# Antibody Fv design against a Streptomyces TetR family regulator

The target was a TetR family transcriptional regulator C-terminal domain-containing protein from an unclassified Streptomyces.

Target sequence: MQDQRLRETHTGRVDDPREKLLAIFTAVIEETGLPTFRGCPMLNTHTEFPDPQHPANRVAVTHEQRVRQWMRDLAADARAADPEQLADDLLLVLNGVYVTATVLGPQGPAQRAGELARRLIRTACDEPGRP

Starting Fv, numbered sequentially along each chain: VH: EVQLVQSGAEVKKPGASVKVSCKASGYTFTDYSMYWVRQAPGQGLEWIGEIIIEDDLINFNEKFKSRATLTVDTSTSTAYLELSSLRSEDTAVYYCARGFYFSYWGQGTLVTVSS VL: DIQMTQSPSSLSASVGDRVTITCKASQNIGSSLAWFQQKPGKAPKGLIYSAKLLQSGVPSRFSGSGSGTDFTLTISSLQPEDFATYYCQQSSGVEPTFGQGTKVEIK

Predicted structure:
Amino acid sequence: MQDQRLRETHTGRVDDPREKLLAIFTAVIEETGLPTFRGCPMLNTHTEFPDPQHPANRVAVTHEQRVRQWMRDLAADARAADPEQLADDLLLVLNGVYVTATVLGPQGPAQRAGELARRLIRTACDEPGRP
Amino acid sequence: EVQLVQSGAEVKKPGASVKVSCKASGYTFTDYSMYWVRQAPGQGLEWIGEIIIEDDLINFNEKFKSRATLTVDTSTSTAYLELSSLRSEDTAVYYCARGFYFSYWGQGTLVTVSS
Amino acid sequence: DIQMTQSPSSLSASVGDRVTITCKASQNIGSSLAWFQQKPGKAPKGLIYSAKLLQSGVPSRFSGSGSGTDFTLTISSLQPEDFATYYCQQSSGVEPTFGQGTKVEIK
């Protein structure tokens, strides 16, 4: 009786790895709506300092490498068939949110990122390998 | 089950080096980053550095950059922290932790530096 | 370096109390903030990530809020197992940094 309740609570919780991935996109979309939003600070820094030897360039590149690993961590937690591929796909979408919201406004195509991320996650996690 | 099992306690003299190991099991070792954090007695948590294993990239807290070395052995799924030129203020519990959210931690390795 | 300052450094509270701990970042970190709980002799345990999202297995009496520079961890009704030290941590900068900790003690 107790064991069944614990299993049901465990399987029904909202803390599943796919929800963690989706929460990133919810948070970034909310960020684009803030009056202080000016895009991604690290992508902006890289644009301003394109020389790979400049300290600011190195900081921006390091940040993106960490974001890529962050996505890989979560994709592996979600048991994606290919965690590296899902992570790179989601990284492209994430960076697209920043750029699109900056150029076309927060109410433009950036609002669709959550739906797109959900489809990518479902495809990578619900389908057994390639047919 | 994910487990991070660290090497045992160490007692060192000032000026020596220490190498702490962190053996991982229960997951694909190269899919996740590994972090190193320390905690001096009665003090807070201090990040030492990280290794992004898949990309072979290492980032350090500037405080440790000249004295710390992070390595991995993927064949044994083991991460290592080596800290050289030890001082008494390096006395701390050293932790490894897996992943961006620090969701799994090793049990800690006490390193005592005393004359 | 992004400095994280917690307030208070310690507090005394009774079971059932609402407890609020604050964390201030030296610069804008967006929502890149986590909260950890640590009991004596144990490794830290994650509570909150992305400022407000609960880690797996964390009771709903814990909640996080804030963005930018000012963040709050709230325990809506303190339980006996909640007496511990709490740390905030930012992951926005090149180097993750922790607050100095807040010890929650039984009154």

All structures here were modeled, and every statement about binding is a prediction drawn from those models, not a measurement.

Trial 1. Heavy S33N and light E95D were made in the starting design, the first parent. Heavy S33 lay against target Q69, while light E95 had no steady contact. Computed binding went down, and the parent was kept. Heavy N33 still met Q69 and light D95 only grazed target R66, so the contacts offered no clear explanation.

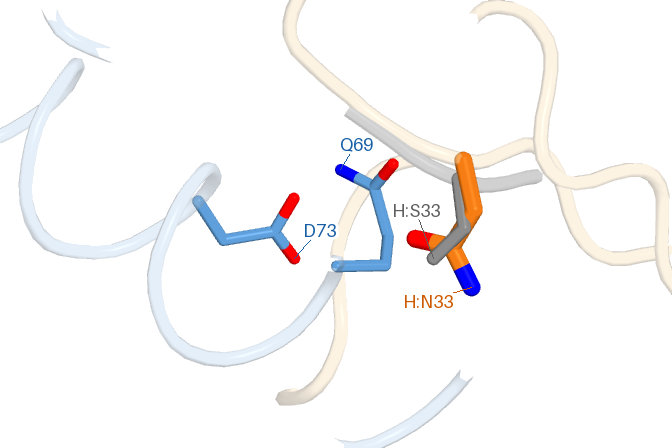
Heavy S33N near target Q69 and D73, with the old side chain in gray, the new one in orange and target residues in blue. These views use one predicted model apiece and draw its polar contacts as dashes; only those that persist from model to model count as bonds in the text.

Trial 2. Heavy L57I was paired with heavy Y101K. L57 rested on target Q65; Y101 hydrogen-bonded to target W70 and packed against W70 and L74. The variant was a far poorer predicted binder and was dropped. It could not be placed reliably on the target. Putting a positive charge beside those hydrophobic residues may have been costly, though the two mutations were not separated.

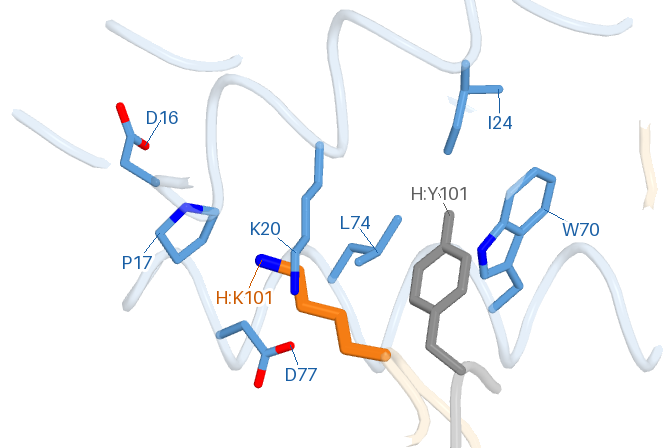
Heavy Y101K laid onto the parent's pose, near target K20, W70, L74 and D77.

Trial 3. Heavy S33Y replaced the serine against target Q69, and light L53I replaced a leucine that brushed target A23. Computed binding fell sharply, so neither was kept. The model settled on no convincing arrangement, perhaps because a tyrosine ring needed more room than the serine's site offered.

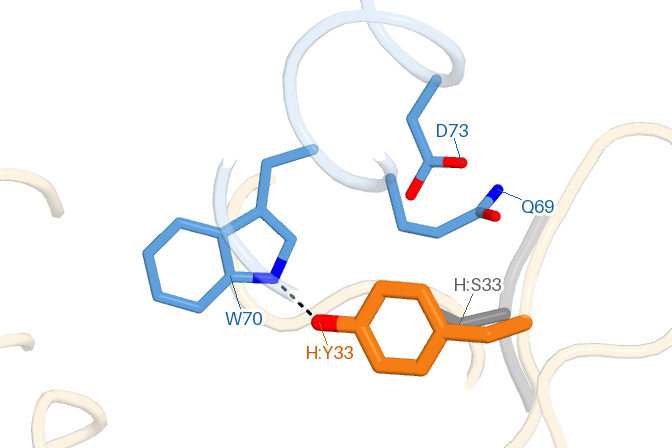
Heavy S33Y with target Q69, W70 and D73.

Trial 4. Heavy S33R, again facing target Q69, came with heavy F100Y. F100 packed against target W70, and its backbone hydrogen-bonded to target D73. This variant was predicted to bind much more weakly and was discarded. Its position on the target was uncertain. Crowding by the long arginine was a plausible cause, but the added hydroxyl at heavy 100 could also have contributed.

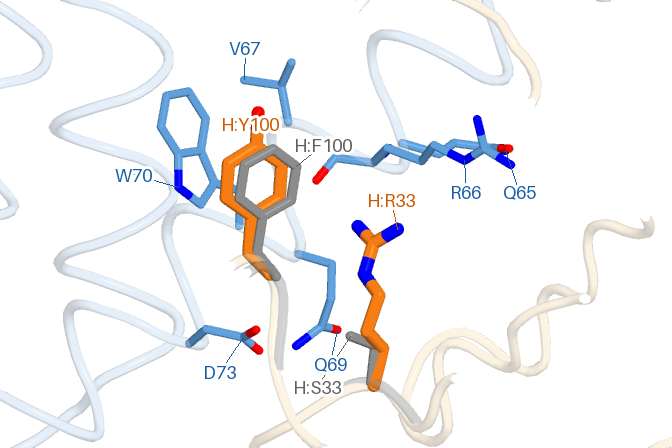
Heavy F100Y and S33R laid onto the parent's pose, near target R66, Q69, W70 and D73.

Trial 5. The mutations were heavy D31E and heavy R98D. D31 touched target A76 and made a backbone hydrogen bond to target Q69, while R98 formed a salt bridge with target D77. Computed binding dropped steeply, and the parent stayed. No dependable pose emerged. The charge reversal was the likelier cause, since it would turn attraction to D77 into repulsion.

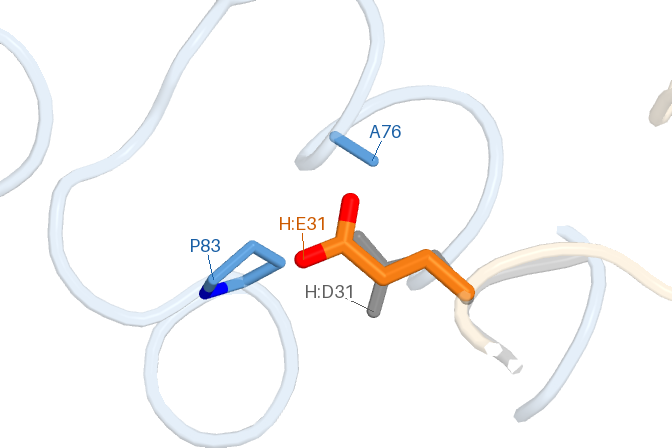
Heavy D31E beside target A76 and P83.

Trial 6. Heavy S33A removed the hydroxyl next to target Q69, and light S32D changed a residue with no steady contact. The result was a better predicted binder and became the parent. Heavy A33 kept the packing on Q69, while light D32 still had no regular partner. Together with the asparagine, tyrosine and arginine variants, this suggested that heavy 33 suited a small side chain, although each had carried a second mutation.

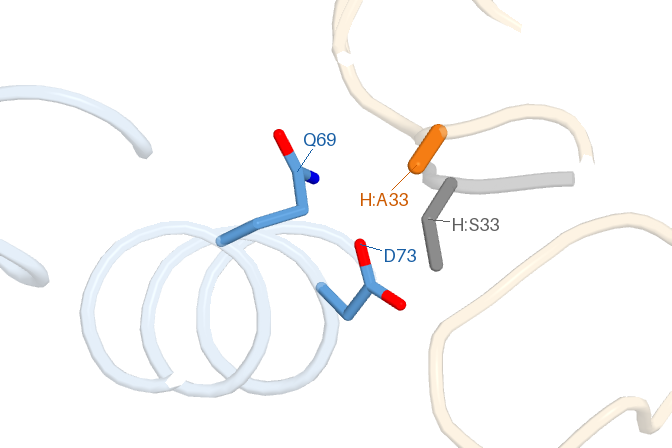
Heavy S33A with target Q69 and D73.

Trial 7. Heavy E54A was combined with light S91T. Heavy E54 lay against target R72 and E84, close to the latter's negative charge; light S91 made no lasting contact. Computed binding went up, and both mutations were carried forward. Heavy A54 still packed on R72, light T91 did not engage the target, and light L53 gained contact with target T11. Relief of repulsion from E84 probably helped, though it was not tested alone.

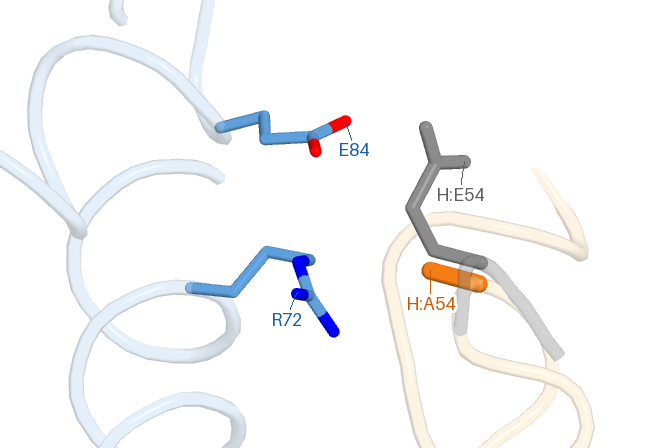
Heavy E54A next to target R72 and E84.

Trial 8. Heavy D55N altered an aspartate that formed salt bridges with target R68 and R72, while light L54R altered a leucine with no steady contact. The pair gave a much poorer predicted binder and was not kept. Neither new residue held on to the target, the pose shifted, and heavy Y101 lost its hydrogen bond to target W70. Asparagine has nearly the shape of aspartate but no charge, so losing the attraction to both arginines was the likely reason.

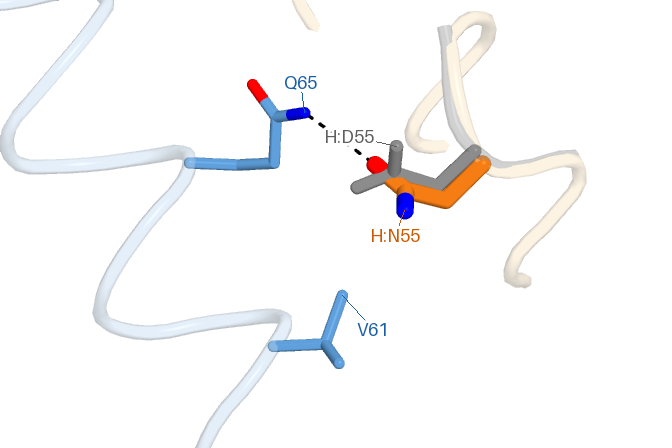
Heavy D55N with target V61 and Q65, the parent laid onto the new pose.

Trial 9. Heavy L57I returned, this time with light P96I. Heavy L57 sat against target Q65, and light P96 just reached target R66. The variant was predicted to bind more tightly and became the parent. Heavy I57 kept the Q65 contact and light I96 packed against R66, although light L53 lost target T11. The isoleucine at light 96 may have helped by covering the hydrocarbon part of the arginine. That heavy L57I was accepted here also pointed to heavy Y101K as the problem in trial 2.

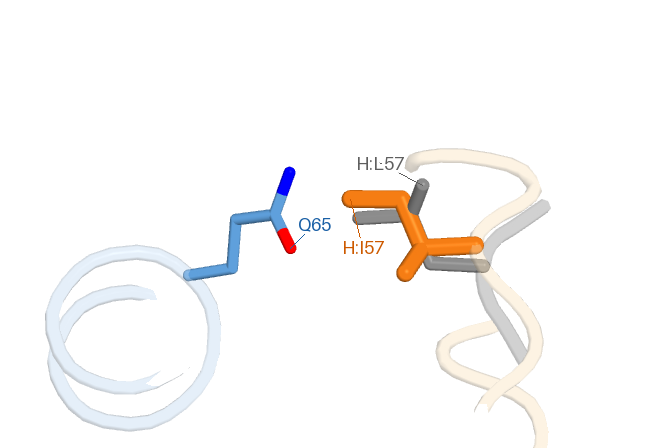
Heavy L57I against target Q65.

Trial 10. Heavy D56G and light S92F were tried together. Heavy D56 had no steady contact, and light S92 skimmed target M42 and H63. Computed binding was essentially unchanged, so the parent was retained. Light F92 packed against M42, while heavy G56 stayed out of contact. The hydrophobic pairing either added little or was offset by a more flexible heavy loop.

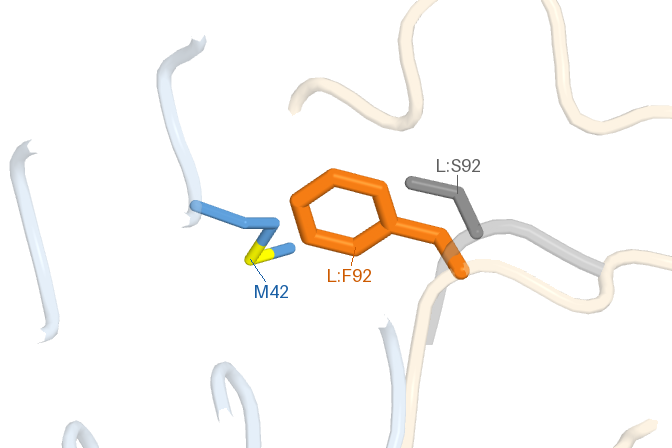
Light S92F beside target M42.

Trial 11. Heavy Y32N accompanied heavy A33N. Y32 packed against target D73, A76 and D77, hydrogen-bonding to both the side chain and backbone of D77; A33 touched target Q69. Computed binding declined, and both were rejected. N32 only brushed Q69 and D73, while N33 stayed on Q69. In a shifted pose, heavy D31 left target A76 and heavy A54 left target R72. Light D32 gained a hydrogen bond to target H63 and light L53 met target A23, but these apparently could not make up for the tyrosine's broad surface and hydrogen bonds.

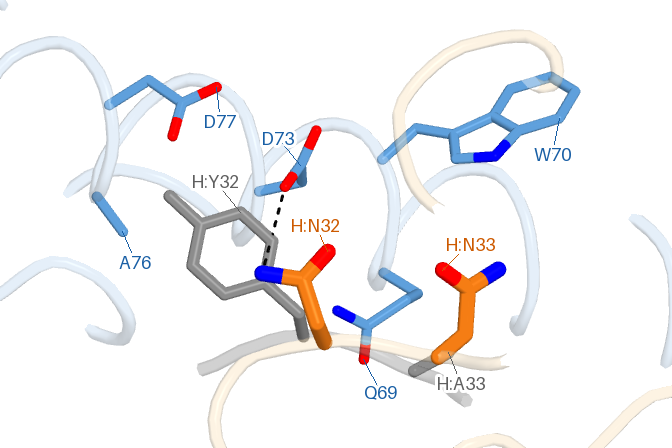
Heavy Y32N and A33N near target Q69, D73, A76 and D77.

Trial 12. Heavy F100W enlarged the ring against target W70, at the residue whose backbone bonded to target D73. Light S56K replaced a serine in faint contact with target V14, D15 and K20. The variant was predicted to bind about as well as the parent, which stayed. Heavy W100 kept both interactions and reached target R66, while light K56 grazed only D15. The pose moved and heavy R98 lost its salt bridge to target D77, possibly cancelling any gain from the larger ring.

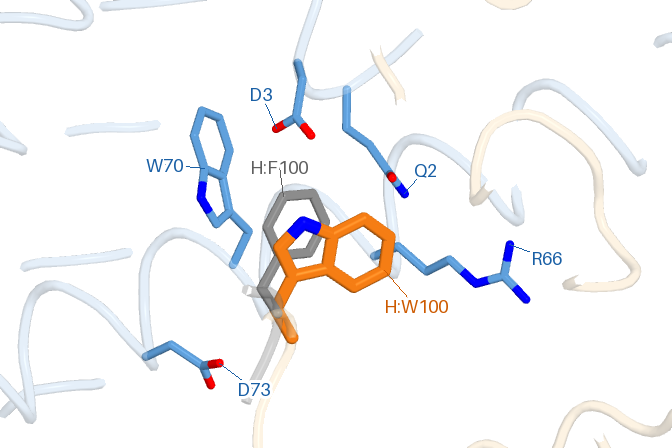
Heavy F100W with target R66, W70 and D73.

Trial 13. Heavy Y101S removed the ring that packed on target W70 and L74 and hydrogen-bonded to W70. Its partner, light L54H, changed a residue with no steady contact. Computed binding held about level, and the parent was unchanged. Heavy S101 lost those interactions and light H54 merely brushed target V14, so the contacts did not explain the result. The tyrosine seemed dispensable in this background, suggesting that the lysine in trial 2 had been harmful in itself.

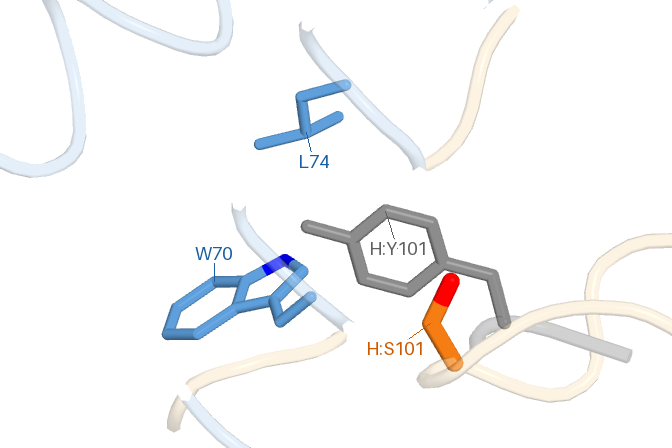
Heavy Y101S near target W70 and L74.

Trial 14. Heavy Y32L was made with heavy G99R. Y32 covered target D73, A76 and D77 and hydrogen-bonded to D77, whereas G99 scarcely reached D73. This was a poorer predicted binder and was set aside. R99 formed salt bridges with D73 and D77 and bonded to the D73 backbone, and light D32 bonded to target H63. However, L32 had no steady contact, the pose shifted, heavy D31 lost target Q69 and A76, and heavy I52 lost target Q65. As in trial 11, losing the tyrosine may have outweighed the new bonds, though the arginine could also have displaced the loops.

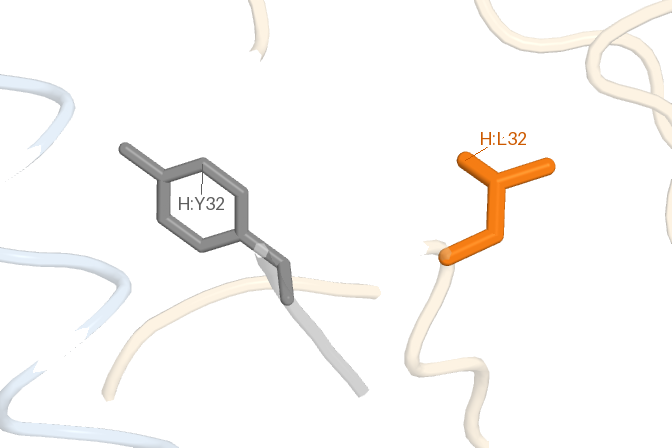
Heavy Y32L with the parent laid onto the new pose and no target residue near enough to be drawn.

Trial 15. Light S56K, at the serine skimming target V14, D15 and K20, was paired with light V94Y. V94 packed against target V59 and T62, and its backbone hydrogen-bonded to target R66. Computed binding stayed much the same, and neither was adopted. Light K56 again just reached D15. Light Y94 lost V59 but kept T62 and the backbone bond, which may explain why such a different side chain was tolerated.

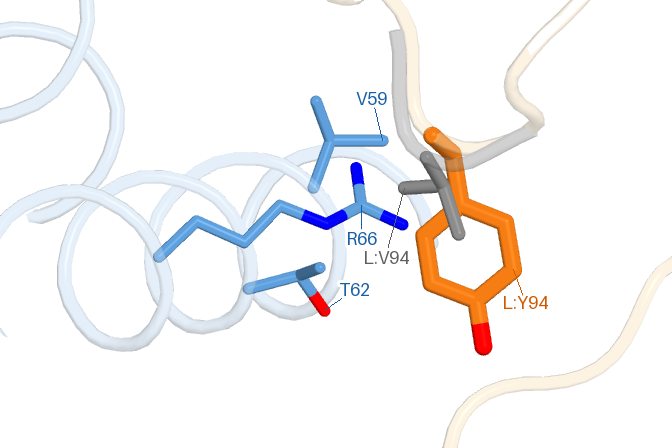
Light V94Y with target V59, T62 and R66.

The best design was the one from trial 9, carrying heavy S33A, E54A and L57I and light S32D, S91T and P96I. It had a confidently modeled interface and was predicted to bind much more tightly than the starting Fv.

Final sequences: VH: EVQLVQSGAEVKKPGASVKVSCKASGYTFTDYAMYWVRQAPGQGLEWIGEIIIADDIINFNEKFKSRATLTVDTSTSTAYLELSSLRSEDTAVYYCARGFYFSYWGQGTLVTVSS VL: DIQMTQSPSSLSASVGDRVTITCKASQNIGSDLAWFQQKPGKAPKGLIYSAKLLQSGVPSRFSGSGSGTDFTLTISSLQPEDFATYYCQQTSGVEITFGQGTKVEIK

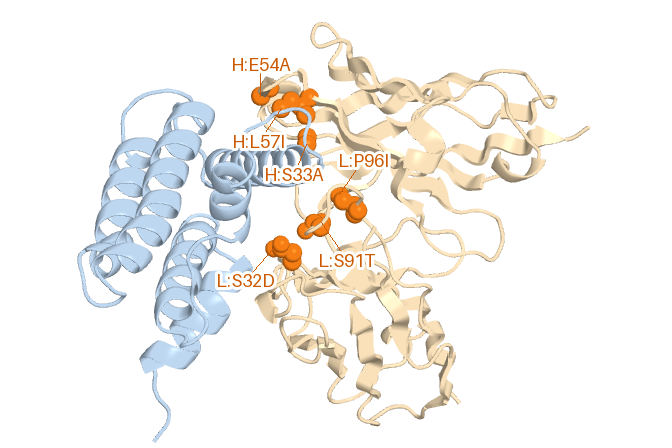
The final complex, with the target in pale blue, the binder in pale orange and side chains that differ from the start as orange spheres.

The predictions favored a binder that followed the target's helical face from Q65 to D77 and matched its charges. Heavy D55 supplied an acid for target R68 and R72, and heavy R98 a base for target D77. Target R66 was held by a salt bridge from heavy E50, backbone bonds from light G93 and V94, and packing from light I96. Tyrosine was favored at heavy 32 against target D73, A76 and D77, and phenylalanine or tryptophan suited heavy 100 against target W70. Alanine fared best at heavy 33 and 54, while heavy I52 and I57 provided aliphatic packing on target Q65. Light 92 and 94 and heavy 101 allowed some variety.

Because mutations came in pairs, these preferences remained inferences. The predictions argued against large residues at heavy 33, replacing heavy Y32, an acid at heavy 54 or 98, neutralizing heavy D55, and lysine at heavy 101. Added contacts that came with a shifted pose and lost interactions did not raise computed binding.